# Editing a minibinder against a Rhizobiaceae helix-turn-helix protein

The target is a helix-turn-helix domain-containing protein from Rhizobiaceae.

Target sequence: MRIPAPPDALRVARALLNLSQRAAAEAAGVPHRYLSIVETSDSRIGTNLELVDFYAASGIVLLGEATIGSEITRAGARWSAPSSPDISKAEKAKFHVEEKRVSFRAARALLNRRQDEIAELTGLSRATVKSLESGKVWQESHRALLTFYESAGVEFVGWGDPVADGYFGIGVRWSSNASGLERPSHPARP

Starting binder: MKTLEEIVKELKKKNKASAPVEIDGKPYELVLFNGKAKLVDAEDPDAIVPLPKAIKESIEKLL

The two are predicted to dock like this:
Amino acid sequence: MRIPAPPDALRVARALLNLSQRAAAEAAGVPHRYLSIVETSDSRIGTNLELVDFYAASGIVLLGEATIGSEITRAGARWSAPSSPDISKAEKAKFHVEEKRVSFRAARALLNRRQDEIAELTGLSRATVKSLESGKVWQESHRALLTFYESAGVEFVGWGDPVADGYFGIGVRWSSNASGLERPSHPARP
Amino acid sequence: MKTLEEIVKELKKKNKASAPVEIDGKPYELVLFNGKAKLVDAEDPDAIVPLPKAIKESIEKLL
């Protein structure tokens, strides 16, 4: 049997593709309601596995560490990337490239927060959070948001290719220091 | 013939996340995922399949 992914990883995968829940459900051929459920719970194993296949086919690597049966730690997702920077230009062209080293949209998805919640927690305006997620680079606000996510346990992954002027393997995951009891998106609400 | 607890012990020993199981003549897959044990109906993998609380707790202690 294929391995299902934790909800955190599924949320990040969708954010990296910049898809709404409705668009992702349509593209993956799953019910929109069930996609919403698997992004916050471990139920609906069938839909979970369909999304795993869809995200893998879309060039996403789902992240997580566990021994058999144990709780998955360091959950997240990233774009598939070349194995090294030394491969040919033609081989690199097979991979997704980002212009920016960090994806704040993916970090927010890991935390399962809305933009207005991030704005409240950081002291930034909602418009500023939105602009930073679209790729605007305002040095002080960018640093504040980056510092906030890192303090919240978000690890930003990926590496640059100076020859190609881009970044490969961009994504996020819970940091090893955040594997403890203090993750903000913990499902304490249900 | 085997209990769910015996199946879970075998899965951990063999480093496998799931195994087929028959309950009252009906086939399921017992899946170990994210600290939990779940029964999955192969014909409707999104169906909610209840597992009695005492049984669920006893096998999840093995994880």

All structures and binding outcomes here come from computed models of the complex, not from measurements.

## F33Y/L63P

Q: The starting binder is the first template, meaning the best design so far. How does F33Y/L63P compare?

A: It ranks far lower. In the template, strand 2's Phe33 nestles among target Pro4, Ala5, Pro6, Asp42, Ile45 and Ile72, and the terminal Leu63 touches target Gly69. The variant cannot be placed reliably. A hydroxyl may suit the mostly nonpolar pocket poorly, but the proline could also contribute.

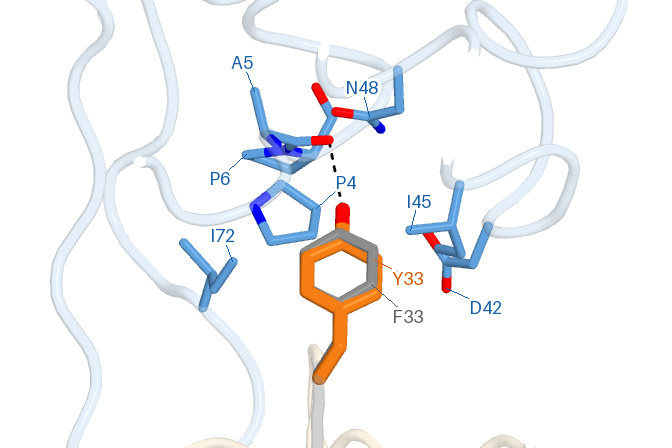
F33Y near target Pro4, Pro6 and Ile72, with the old side chain gray, the new orange and target residues blue. These views use one predicted model apiece and draw its polar contacts as dashes; the text follows the consensus of the predictions, so the two can differ.

## I7V/I48E

Q: What does I7V/I48E, in helix 1 and a loop, do?

A: It is predicted to boost binding and becomes the template. Binder Ile48 lay against target Arg44, whereas Glu48 has no steady contact, nor does either residue at position 7. Binder Asp46 gains a salt bridge to Arg44, although binder Lys36, Val40 and Pro45 lose interactions. Negative charge near the arginine may help, but neither edit is tested alone.

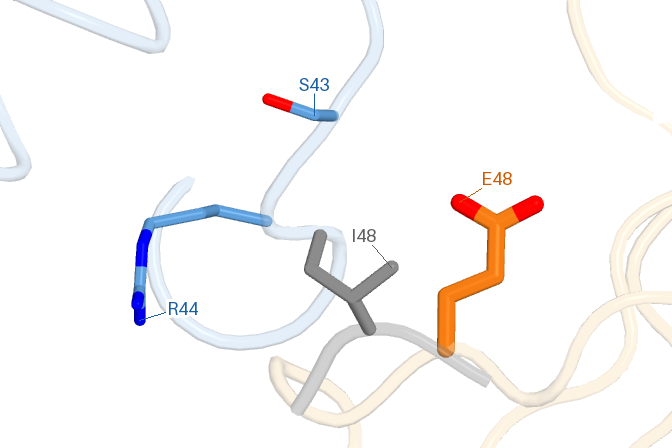
I48E beside target Ser43 and Arg44.

## S18W/G35E

Q: How does S18W/G35E, in strand 1 and a loop, fare?

A: This variant is expected to be a much weaker binder. The template's Ser18 grazes target Met1, and its Gly35 forms backbone hydrogen bonds with target Gly69 and Ser70. No dependable arrangement emerges after the edits. A side chain at 35 may disturb that close backbone approach, though tryptophan's bulk could matter too.

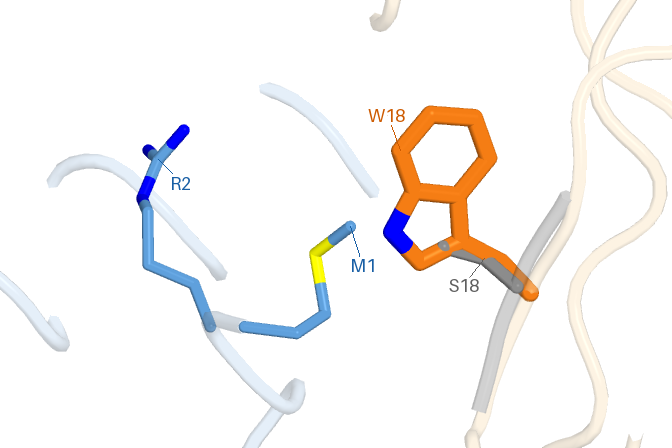
S18W overlaid on the template's pose, near target Met1 and Arg2.

## K38I

Q: What follows from K38I in strand 3?

A: The variant outperforms the template in silico and replaces it. Binder Lys38 touched target Asp42 and Ile45, while Ile38 touches only Ile45. Binder Lys36 regains its salt bridge to Asp42, although binder Asp46 loses its own and Phe33 leaves Ile45. A branched hydrocarbon plausibly suits the target's isoleucine better than a charged chain does.

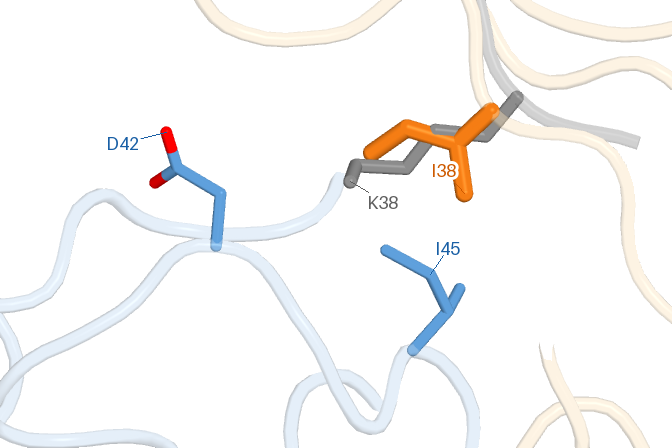
K38I beside target Asp42 and Ile45.

## K16F/D46V

Q: Where do the loop edits K16F/D46V rank?

A: Far lower. In the template, Lys16 only brushes target Ile68, but Asp46 sits against target Tyr34 and Arg44 and hydrogen-bonds to the target's Gly46 and Thr47 backbone and Thr47 side chain. The variant's placement is uncertain. Valine's side chain cannot make those bonds, a likely cause that is not separated from K16F.

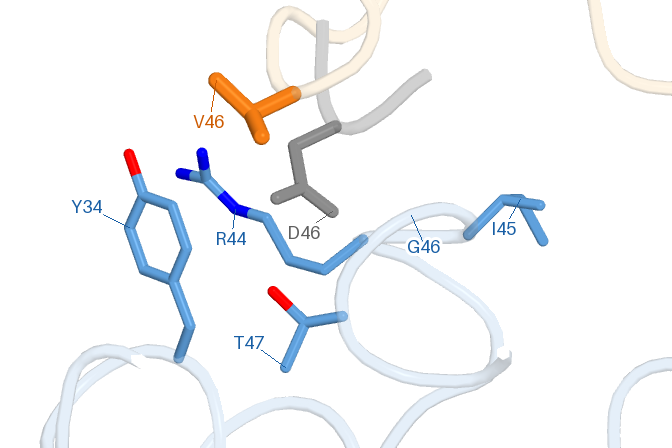
D46V overlaid on the template's pose, near target Tyr34, Gly46 and Thr47.

## N34T/D46N

Q: Both loop positions stay polar in N34T/D46N. What is the effect?

A: The pair is predicted to diminish binding sharply. Binder Asn34 had hydrogen-bonded to target Asp42 and the Ile72 backbone, and the variant yields no trustworthy complex. Threonine may not reach those partners, while binder Asn46 lacks the charge that probably suits the backbone at target Gly46 and Thr47. Either edit could be responsible.

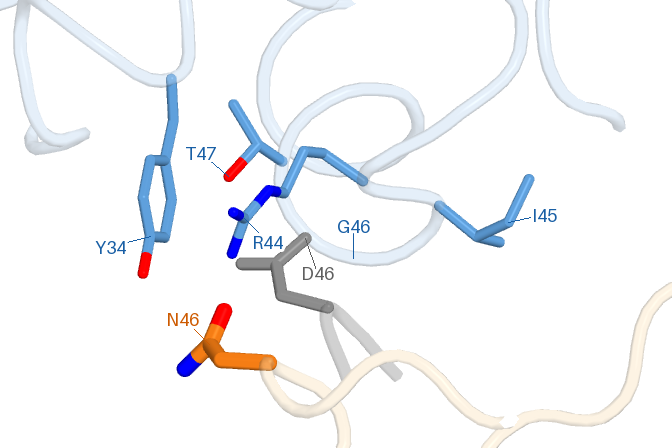
D46N overlaid on the template's pose, near target Arg44, Gly46 and Thr47.

## N15K/F33V

Q: How does N15K/F33V, in a loop and strand 2, compare?

A: It is predicted to bind much worse. The template's Asn15 contacts target Ile68, and its Phe33 fills the pocket by target Pro4 and Pro6. The new contacts cannot be assigned with confidence. Valine may underfill that pocket, though Lys15 may share the blame.

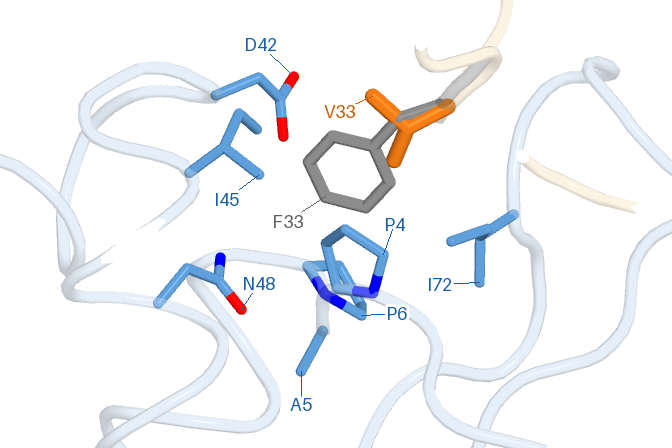
F33V among target Pro4, Ala5, Pro6 and Ile72.

## G35Y

Q: What happens with G35Y, between strands 2 and 3?

A: It underperforms heavily in silico. Binder Tyr35 keeps the backbone bond to target Gly69, touches target Glu71 and hydrogen-bonds to target Arg189, but loses the bond to target Ser70. This lone edit suggests that glycine's small size or backbone freedom is worth more than the added contacts.

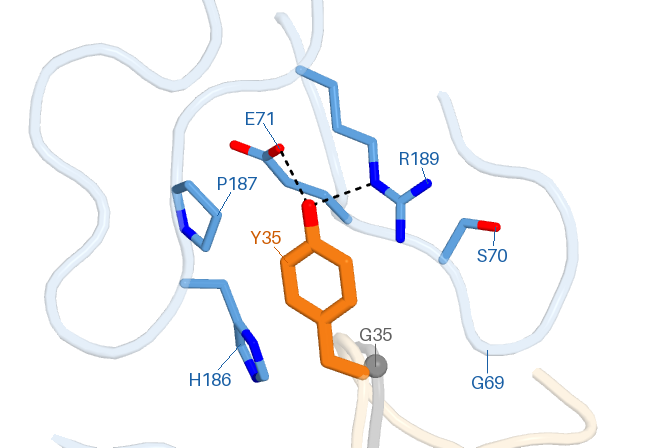
G35Y near target Gly69, Ser70, Glu71 and Arg189.

## K36E/D46V

Q: K36E/D46V reverses a charge in strand 3 and removes one from a loop. What results?

A: A far weaker binder is expected. The template's Lys36 forms a salt bridge with target Asp42, which glutamate would probably repel, but the model is too uncertain to show this. D46V again removes a hydrogen-bonding side chain, so the cost of the reversal itself is unknown.

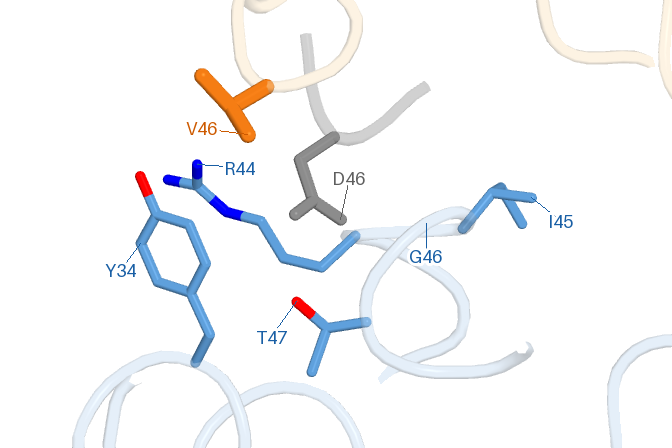
D46V overlaid on the template's pose, beside target Tyr34, Arg44 and Thr47.

## A17I/D46W

Q: What comes of enlarging loop residues with A17I/D46W?

A: Predicted binding is greatly diminished. Binder Ala17 had skimmed target Ile68, while Asp46 bonded to target Gly46 and Thr47. The variant has no well-defined placement. Tryptophan presumably cannot replace the compact carboxylate, although Ile17 may also interfere.

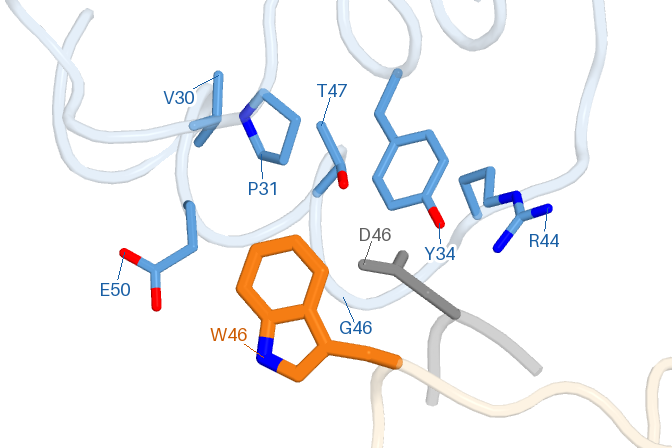
D46W near target Pro31, Tyr34, Thr47 and Glu50.

## P45L/E60D

Q: How does P45L/E60D, in a loop and helix 2, perform?

A: It is predicted to bind better and is carried forward as the template. Binder Leu45 keeps proline's backbone bonds to target Ile45 and Gly46, though not its packing against Gly46. Position 60 has no lasting contact before or after. Binder Leu32 now meets target Ile68 and Phe33 regains target Ile45, while Gly35 loses its bond to target Gly69. Removing proline's constraint may let the interface resettle, but E60D could contribute.

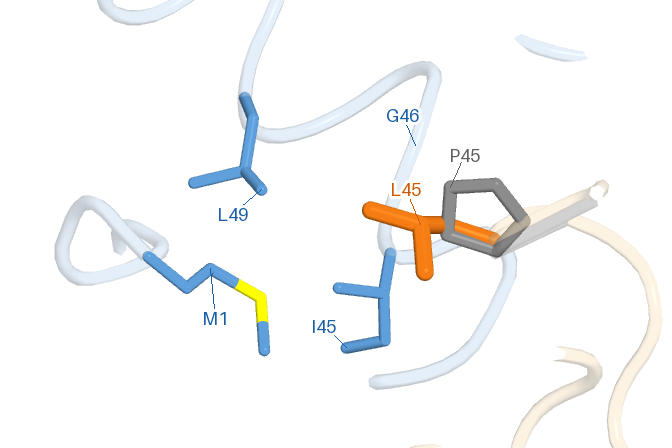
P45L near target Met1, Ile45, Gly46 and Leu49.

## L11M/L63I

Q: What does L11M/L63I, in helix 1 and at the C-terminus, do?

A: The ranking is essentially unchanged, so the template stays. Binder residue 11 still grazes target Ile68 and residue 63 still rests on target Gly69, although Leu45 loses its bond to target Ile45. These peripheral sites seem to tolerate similar nonpolar side chains.

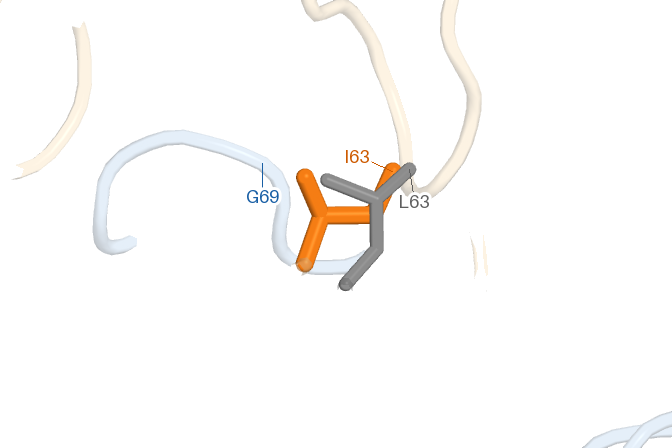
L63I beside target Gly69.

## N34R

Q: Where does the loop edit N34R rank?

A: Lower than the template. Binder Arg34 trades asparagine's hydrogen bonds for salt bridges with target Asp42 and Glu71, but approaches the positively charged target Arg183. Binder Gly35 also switches its bond from target Ser70 to Gly69. Repulsion and the lost bond to the target's Ile72 backbone may outweigh the new charge pairs.

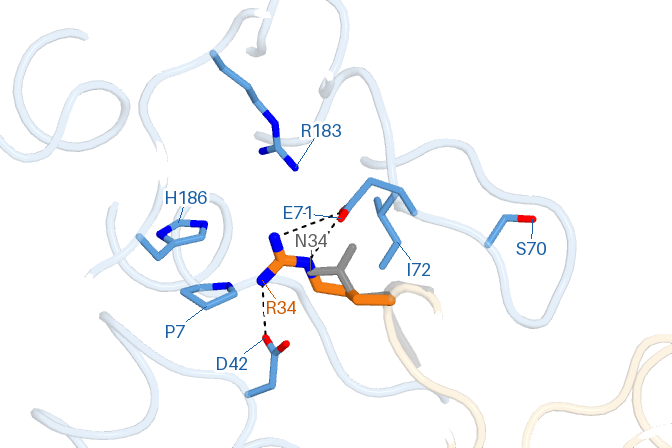
N34R near target Asp42, Glu71, Ile72 and Arg183.

## S18G/L32Y

Q: How do the strand edits S18G/L32Y fare?

A: They underperform by a wide margin in silico. Binder Gly18 loses serine's contact with target Met1, while Tyr32, like leucine, touches target Ile68. Contacts appear elsewhere, but binder Asn34, Lys36 and Ile38 lose packing against target Ile72, Asp42 and Ile45, respectively. A looser strand or the larger ring may shift the central interface.

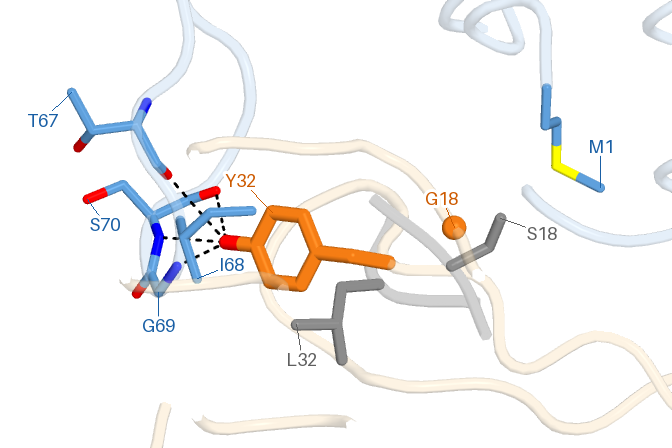
L32Y and S18G near target Met1, Ile68 and Gly69.

## K16G/A17G

Q: What is the effect of adjacent loop glycines, K16G/A17G?

A: The variant is predicted to bind far worse. Binder residue 16 still brushes target Ile68, while 17 loses its faint contacts with target Ile3 and Ile68. Binder Val31, Lys36 and Leu45 also lose interactions. The local contacts hardly explain so large a drop, which may reflect a floppier loop.

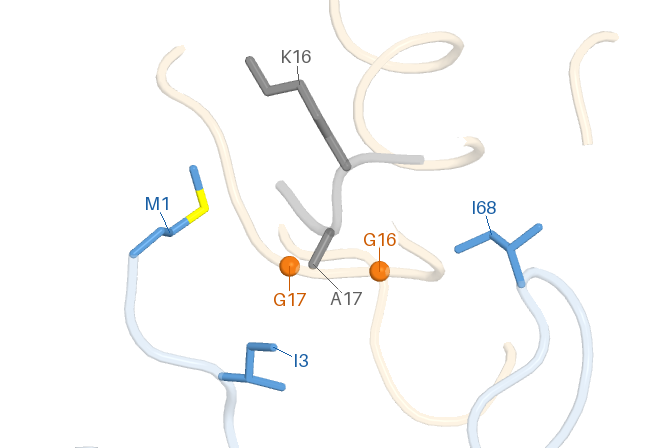
A17G and K16G near target Met1, Ile3 and Ile68.

## The resulting design

The best design carries I7V/K38I/P45L/I48E/E60D and ranks far higher than the start, with a confidently predicted interface.

Final sequence: MKTLEEVVKELKKKNKASAPVEIDGKPYELVLFNGKAILVDAEDLDAEVPLPKAIKESIDKLL

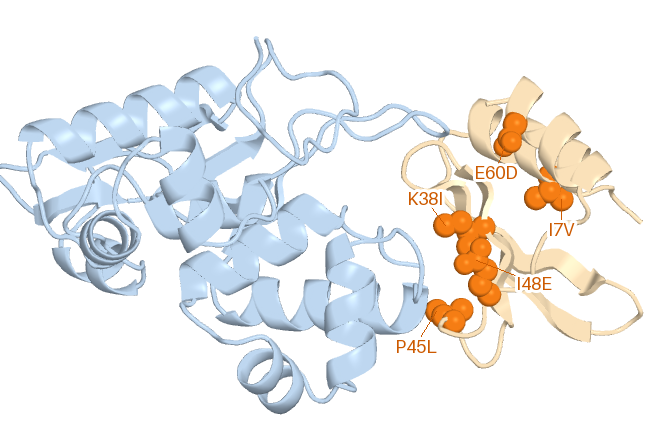
The final complex, with the target pale blue, the binder pale orange and side chains that differ from the start as orange spheres.

## What this target wants from a binder

The predictions favor a closely fitted segment at binder positions 33 to 36: phenylalanine in the target's proline-lined pocket, asparagine bonding to target Asp42 and Ile72, glycine against the target backbone at Ser70, and lysine pairing with Asp42. Binder Asp46 appears to be another anchor, bonding to target Gly46 and Thr47. The evidence is most direct for Asn34 and Gly35, since the others were edited only in pairs.

The models also favor nonpolar Ile38 against target Ile45. Binder Leu45 and Glu48 are favored together with their companion edits, while positions 11 and 63 accept similar nonpolar residues.

The predictions argue against altering binder Phe33 or Asp46, adding a side chain at 35, placing arginine at 34 and, more tentatively, putting glycines at 16 to 18, tyrosine at 32 or an acid at 36. Extra contacts do not appear to make up for disturbing the fit to the target's backbone.